The target is DprA, a DNA processing protein from Lactobacillaceae, and the sequence used here may cover just one of its domains. Its binding site is a patch of helices and loops that mixes aromatic rings and prolines with charged side chains.

Target sequence: MNKLTEFLVKCRMTGMVSNQILLKIIKISLKSDNLEDETRLMLEKEWELDKLNQFLLLLEGQDCINVKAINYLDEAYPQSLRTIYNPPALLFFEGNIALLKTECVAIIGSREATNYSFRCISTLVPRLVNRYTIVSGLANGADSMANEEALVYGKTIAVLGSSLNQAFPTKNCHLQKAIAKNGLLITEYPVGDSIEPWHFPQRNRIIAGLSQKIIVTEAKLKSGSMITVDLALENGREVLALPGRIDSELSRGCNSLIEQGATPLIDFDNL

Starting minibinder, 70 residues: MSRVEELAEKVLELLEKLGVNSPAYRFFYDALIEILEMYKDGEISEEEAAKFLEKLIEKLKEELKKEKKQ

Computed backbone of the complex, before any changes:
Amino acid sequence: MNKLTEFLVKCRMTGMVSNQILLKIIKISLKSDNLEDETRLMLEKEWELDKLNQFLLLLEGQDCINVKAINYLDEAYPQSLRTIYNPPALLFFEGNIALLKTECVAIIGSREATNYSFRCISTLVPRLVNRYTIVSGLANGADSMANEEALVYGKTIAVLGSSLNQAFPTKNCHLQKAIAKNGLLITEYPVGDSIEPWHFPQRNRIIAGLSQKIIVTEAKLKSGSMITVDLALENGREVLALPGRIDSELSRGCNSLIEQGATPLIDFDNL
Amino acid sequence: MSRVEELAEKVLELLEKLGVNSPAYRFFYDALIEILEMYKDGEISEEEAAKFLEKLIEKLKEELKKEKKQ
């Protein structure tokens, strides 16, 4: 890790700094040779003395040994992700970091995804991996189906809402370990962070931001998959949706997206 | 109503007070949707879902105080 990344990691591991504060520290690094003093001055304006002193004490105690991370300015950090709202200042990782510089397609869908999703994913992924790395969130259902299919080719990224040392969902523990070995795991959350409910929708912005295209297999109208699609559209990414039966609840999200102008995925060979 | 349903309704009540035009609305609504999906699929237990919803309620109450002050 370079010196800026080490400093950002130590700040983050105190548990006292937000992503917005980390992004401010990055801005300071671009304007000043005295990063540590300018960071202290910035924090003095935002924090009471007691809070600042607690942070400085915790900061001295931090150790980056065995931490793998990249920051927003690092060459390994993809440009597509830099342009999103509230880009992650840091990404912790395990596995093949070179996958972040490849062209990425997200495959997502319902945690209740059916065999329809599996048949489509198992057909799509072998066609996609010649050009693309497959990105998903390792959730149950469509996410894990996509990550698992693409892992066969070593061309998958899983974006976690937990730290690298936690399996969530616990059911996917073995798949997570296999991706760490033969693909790439990334997360905003260092070892020591508790799992918070807002981590999961926040992680979705990274899935959308990495990806040139988002493929949605099955989704209800009000769903986490639709959250990710909305983020992708806000960032100008192409959305493809699997059409389904008009009377299927799990197809209502995808059919609605198609009605609104998303590309219906009707031919597996023209991706 | 189950405990999860009661807590989810409390989140929705607080979201209504916050209002759809608040910059924070999407943050809380998206978290609620993810909690309920994880619970329905069995990724989290009833107890864990309740804990997540209680955390969301606490944070939402803090946000409502912050916006009232401004």
């Amino acid at each position: 890790m370079n010196k800026l990344t080490e400093f950002l990691v130590k700040c983050r591991m105190t548990g006292m700094v937000s992503n917005q504060i980390l992004l401010k520290i990055i801005k300071i690094s671009l304007k000043s040779d005295n990063l540590e003093d300018e960071t202290r001055l910035m924090l003095e304006k935002e924090w009471e003395l007691d809070k600042l002193n607690q942070f400085l004490l915790l900061l001295e105690g931090q150790d980056c040994i065995n931490v793998k991370a990249i920051n927003y300015l690092d060459e390994a950090y993809p440009q597509s992700l830099r342009t999103i709202y509230n880009p992650p200042a840091l990404l912790f990782f395990e596995g093949n970091i070179a996958l972040l510089k490849t062209e990425c397609v997200a495959i997502i869908g319902s945690r209740e995804a059916t065999n329809y999703s599996f048949r489509c994913i198992s057909t799509l992924v072998p066609r996609l991996v010649n050009r693309y790395t497959i990105v998903s969130g390792l959730a149950n259902g469509a996410d894990s189906m996509a990550n698992e299919e693409a892992l066969v080719y070593g061309k998958t990224i899983a974006v976690l809402g937990s730290s690298l040392n936690q399996a969530f969902p616990t059911k996917n523990c073995h798949l997570q370990k296999a991706i760490a070995k033969n693909g790439l795991l990334i997360t905003e959350y260092p070892v020591g962070d508790s799992i918070e409910p807002w981590h999961f929708p926040q992680r979705n912005r990274i899935i959308a931001g990495l990806s040139q295209k988002i493929i949605v297999t099955e989704a209800k109208l009000k769903s986490g998959s639709m959250i990710t699609v909305d983020l992708a559209l806000e960032n100008g990414r192409e959305v493809l949706a699997l059409p389904g039966r008009i009377d299927s609840e799990l197809s209502r999200g995808c059919n609605s997206l198609i009605e609104q102008g998303a590309t219906p995925l009707i031919d597996f060979d023209n991706l | 109503m189950s405990r999860v349903e009661e807590l989810a309704e409390k989140v929705l009540e607080l979201l209504e007070k916050l209002g759809v035009n608040s910059p924070a609305y999407r943050f809380f609504y998206d978290a609620l949707i993810e909690i309920l999906e994880m619970y329905k699929d069995g990724e989290i237990s009833e107890e864990e879902a309740a804990k997540f919803l209680e955390k969301l309620i606490e944070k939402l109450k803090e946000e409502l105080k912050k916006e009232k002050k401004q």

The binder meets this site through its second and third helices and the loop between them. Each round changes the parent, meaning the best design so far, and is compared with it. All structures and binding effects here are computed predictions, not experimental measurements.

## Round 1: M38I and F52T

Together, M38I and F52T bring a large decline in predicted affinity. On binder helix 2, I38 still touches target F168 and F200. On helix 3, the small T52 keeps target P197 but loses I195. Binder E43 also loses its salt bridge to target R111. Either change could be responsible, and neither is kept.

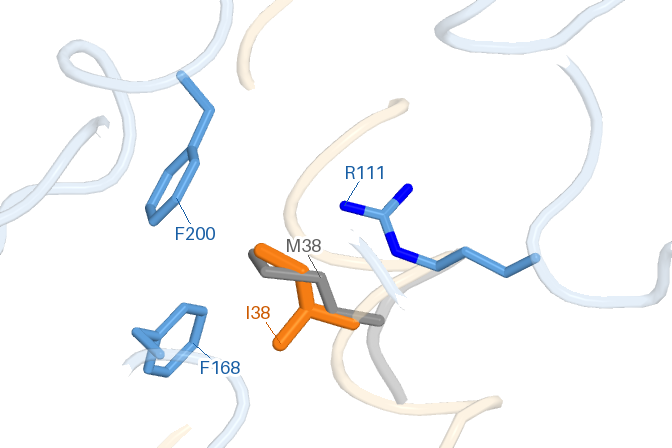
M38I beside target R111, F168 and F200, with the old side chain in gray, the new one in orange and target residues in blue. Dashes in these pictures mark polar contacts in a single prediction; the discussion ignores those that don't recur across predictions.

## Round 2: F52M

F52M alone is predicted to weaken binding. The binder's phenylalanine spans target I195 and P197, whereas methionine, like threonine before it, reaches only P197. A broad ring probably covers this nonpolar patch better than a slender or short side chain, so F52 stays.

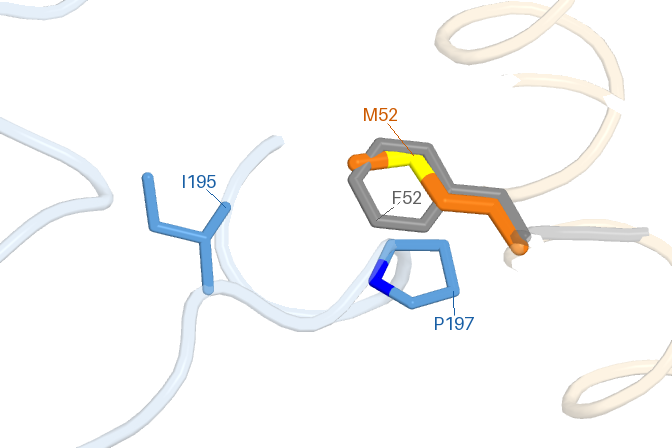
F52M with target I195 and P197.

## Round 3: E37N

E37N greatly weakens the modelled interaction. From binder helix 2, E37 forms a salt bridge with target R111, rests against S223 and hydrogen-bonds to the backbone of G224. Asparagine, shorter and neutral, makes no lasting contact with the target. The loss could reflect charge, reach or both, and the parent is retained.

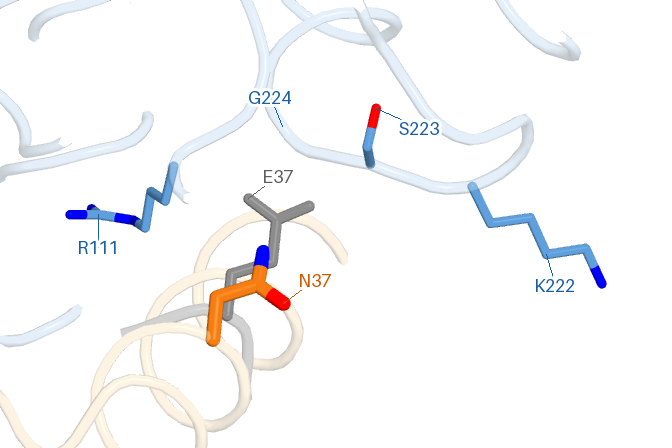
E37N with target R111, K222, S223 and G224.

## Round 4: D30Y and E48W

D30Y with E48W leaves a weaker predicted binder. On helix 2, Y30 touches target P201 and I227 just as aspartate does, while helix 3 position 48 has no steady target contact in either form. Binder A31 loses touch with target W198, but the contacts offer no clear explanation. Both changes are dropped.

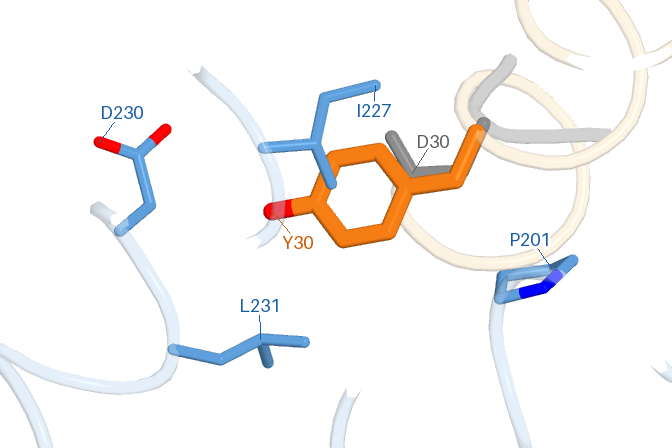
D30Y with target P201, I227, D230 and L231.

## Round 5: E43I

The E43I variant is likely to bind far more loosely than the parent. In the binder's loop, E43 pairs with target R111, hydrogen-bonds to N140 and lies against P169. Isoleucine touches target R111 and F168, but its side chain can form neither salt bridges nor hydrogen bonds. Nonpolar contact seems a poor substitute here, and E43 stays.

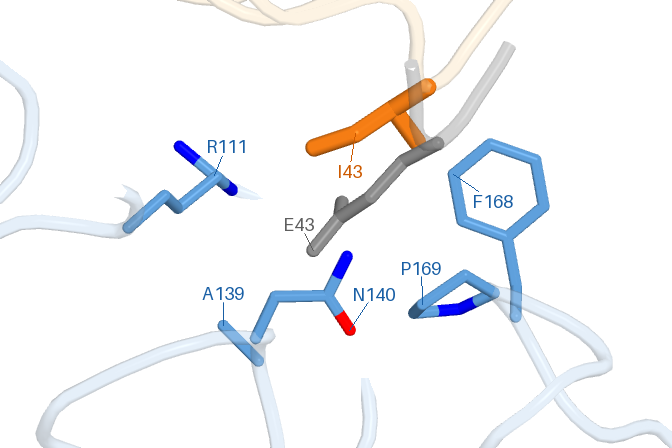
E43I with target R111, A139, N140, F168 and P169.

## Round 6: E34R

Compared with the parent, E34R ranks far lower for predicted binding. E34, on binder helix 2, forms another salt bridge to target R111 and a hydrogen bond to N204. Arginine loses both and brings positive charge close to target R111 and R203. Replacing attraction with repulsion is the likely cause, and the change is discarded.

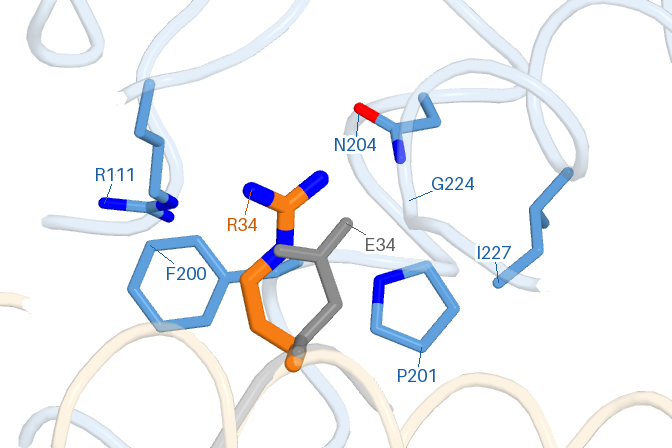
E34R with target R111, F200, P201, N204, G224 and I227.

## Round 7: M38V

M38V brings a decline in predicted affinity. The binder's methionine touches both target F168 and F200, while the shorter valine reaches only F168. Isoleucine reaches both in round 1, yet that design also suffers. With its second change clouding the comparison, the tentative reading is that a long, unbranched chain fits these rings best. M38 stays.

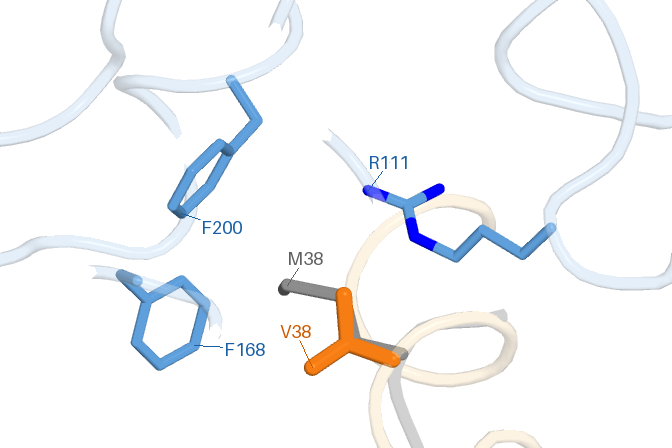
M38V with target R111, F168 and F200.

## Round 8: M38W and K40H

M38W with K40H weakens predicted binding. Tryptophan keeps target F168 and F200 and adds P197, but binder E34 loses its hydrogen bond to target N204, and binder E43 loses its bond to the target's N140 backbone. On helix 2, H40 gives up lysine's salt bridge to target E112. The bulky ring may disturb its polar neighbors, though the two effects cannot be separated. Neither change is kept.

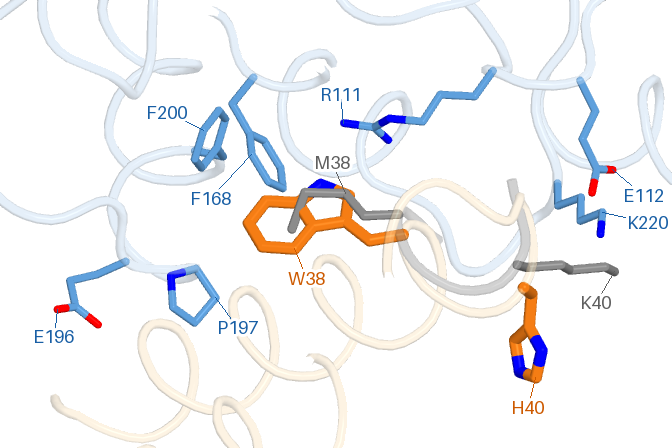
M38W and K40H with target R111, E112, F168, E196, P197, F200 and K220.

## Round 9: D30Q and K55R

D30Q with K55R strengthens the modelled interaction. Binder Q30 keeps target P201 and I227 and adds hydrogen bonds to T228 and the backbone of G224, which neither aspartate nor tyrosine makes. Its length and amide group plausibly allow this. On binder helix 3, R55 preserves the salt bridge to target E196 and also lies against P197 and W198.

Either change could supply the gain. Both are carried forward in the new parent.

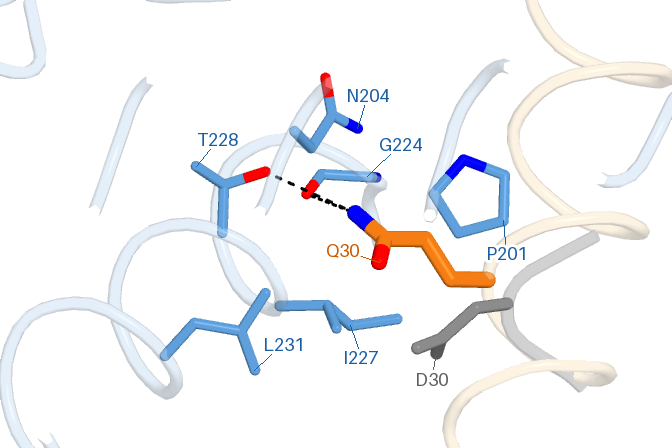
D30Q with target P201, N204, G224, I227, T228 and L231.

## Round 10: F27W and E37D

F27W with E37D leaves a much weaker predicted binder. On helix 2, W27 keeps target P201 and Q202 but trades W198 for R205 and L231. Binder D37 only grazes target R111, losing glutamate's salt bridge and its contacts with S223 and G224. The pair is set aside.

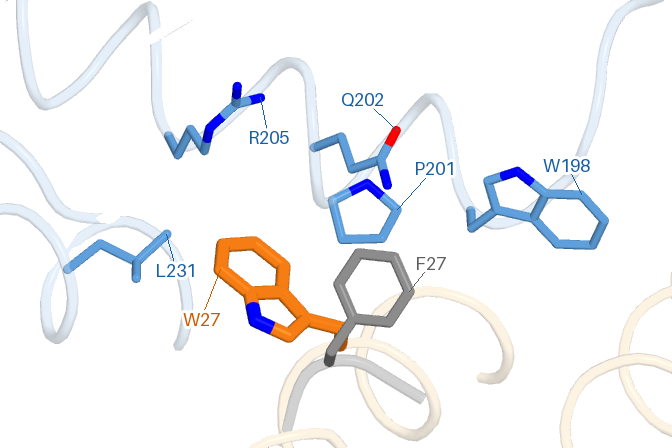
F27W with target W198, P201, Q202, R205 and L231.

## Round 11: E37D

With E37D alone, binding is likely looser than the parent's. Aspartate keeps the charge but is one carbon shorter, and again it hardly reaches target R111. Together with the asparagine result, this suggests that binder position 37 needs glutamate's length as well as its charge, so E37 stays. The decline is smaller than in round 10, implying that F27W adds a cost there.

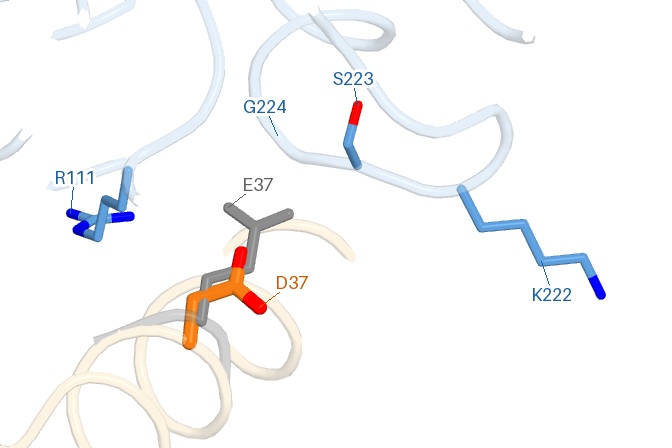
E37D with target R111, K222, S223 and G224.

## Round 12: E43L

E43L ranks far below the parent for predicted binding. Leucine in the binder's loop touches only target F168, abandoning R111, N140 and P169. Two differently shaped hydrophobic residues now give the same outcome, which points to the missing carboxylate as the cause. E43 is retained.

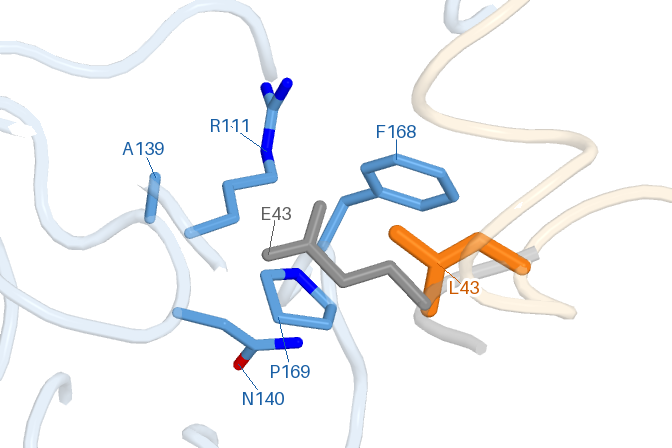
E43L with target R111, A139, N140, F168 and P169.

## Round 13: K40E

K40E brings no clear departure from the parent's predicted affinity. Binder K40 forms a salt bridge with target E112 but also sits near the positive K220. Glutamate removes both interactions and puts its own negative charge near E112. Each residue thus has a like-charged neighbor, which may explain why neither is preferred. The parent keeps K40.

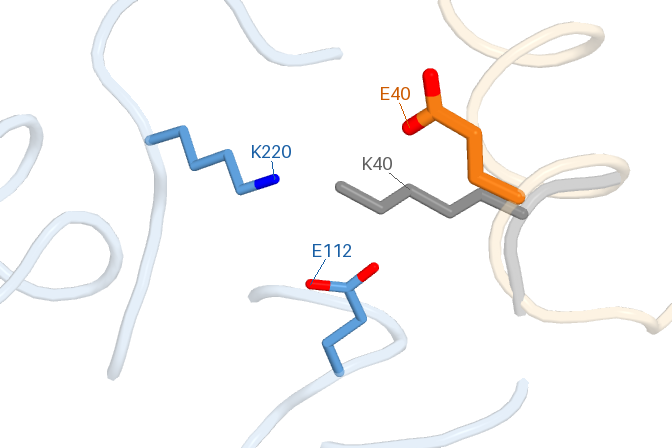
K40E with target E112 and K220.

## Round 14: I35T

I35T is predicted to improve binding. On binder helix 2, isoleucine rests against target P197, whereas the smaller, more polar threonine only brushes it. Binder E43 gains a close contact with target R111, beyond its existing salt bridge. Less bulk may let the helix and loop settle better, but the contacts do not establish the cause. T35 joins the parent.

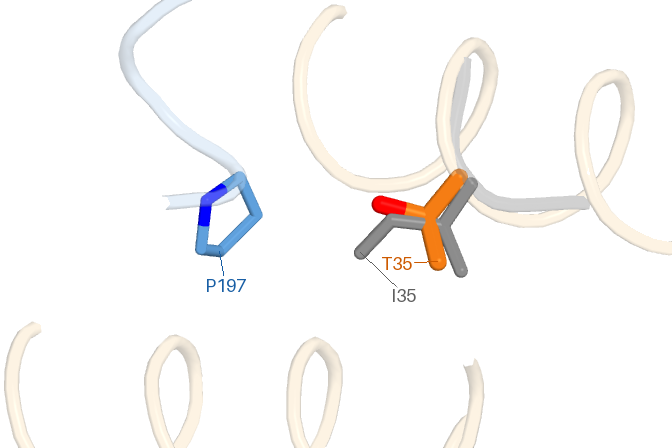
I35T with target P197.

## Round 15: R26V and E43D

R26V with E43D greatly weakens the modelled interaction. On binder helix 2, valine loses arginine's salt bridge to target E234 and its contact with I227. Binder D43 still reaches target N140 and P169, but pairs with K171 in place of R111. Leaving R111 is consistent with the earlier losses at position 43, although R26V may share the blame. Both changes are dropped.

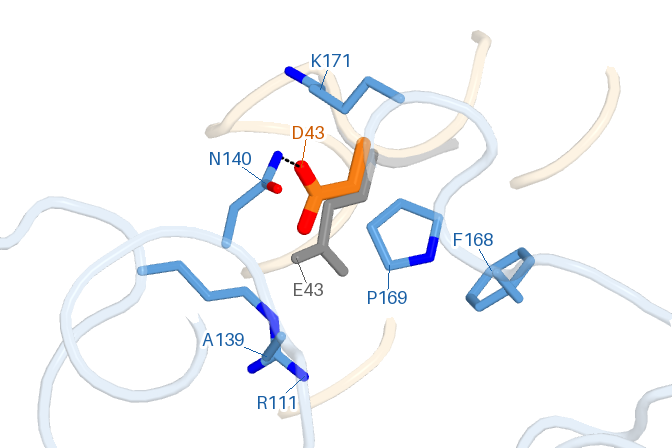
E43D with target R111, A139, N140, F168, P169 and K171.

## Round 16: R26K and Y29M

R26K with Y29M leaves a weaker predicted binder. Lysine preserves the salt bridge to target E234, but both helix 2 positions lose contact with target I227. Covering this hydrophobic side chain may therefore matter in addition to matching charge, though neither change is tested alone. R26 and Y29 stay.

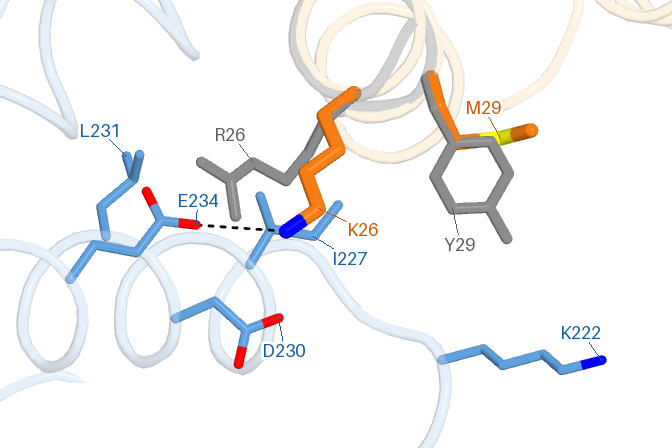
R26K and Y29M with target K222, I227, D230, L231 and E234.

## Round 17: D41N and R55K

D41N with R55K is likely on par with the parent for binding. At the end of binder helix 2, N41 keeps the hydrogen bond to target N140 and adds one to the R111 backbone. Binder K55 still engages target E196, P197 and W198. This hints that Q30 matters more than R55 in round 9, although D41N could mask a loss. The parent is unchanged.

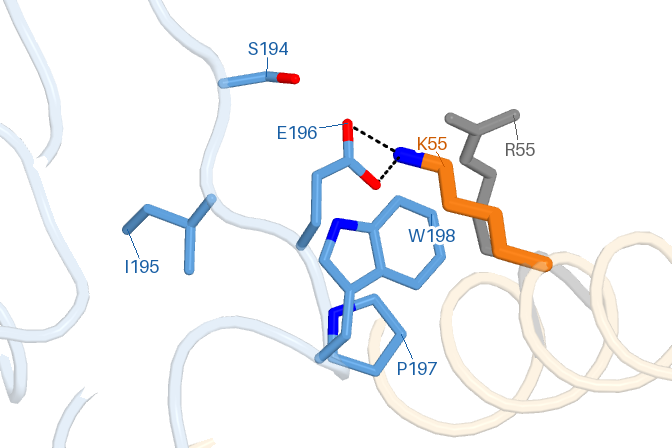
R55K with target S194, I195, E196, P197 and W198.

## The resulting design

The best design carries D30Q, I35T and K55R. It is predicted to bind far better than the starting minibinder, and its interface is modelled with confidence.

Final sequence: MSRVEELAEKVLELLEKLGVNSPAYRFFYQALIETLEMYKDGEISEEEAAKFLERLIEKLKEELKKEKKQ

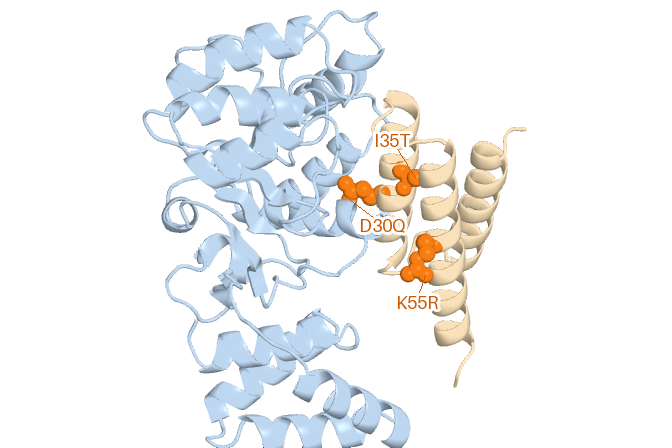
The whole final complex, with the target in pale blue, the binder in pale orange and the side chains that differ from the start as orange spheres.

## What this target wants from a binder

Above all, the predictions favor glutamates at binder positions 34, 37 and 43, gathered around target R111 and hydrogen-bonding to target N204, G224 and N140 respectively. They disfavor positive charge at 34, shorter side chains at 37 and hydrophobic ones at 43.

Beside this polar cluster, they favor binder M38 against target F168 and F200, and binder F52 across target I195 and P197. Valine at 38 and methionine at 52 both lower predicted affinity, and no design that introduces tryptophan gains. At binder position 35, threonine is preferred to the larger isoleucine.

Evidence from paired changes is less certain, but it supports binder Q30 for hydrogen bonds to target G224 and T228, binder F27 against target W198, and binder R26 and Y29 over target I227. The binder's edge appears more tolerant, accepting lysine or glutamate at 40, aspartate or asparagine at 41, and either long basic side chain at 55, facing target E196.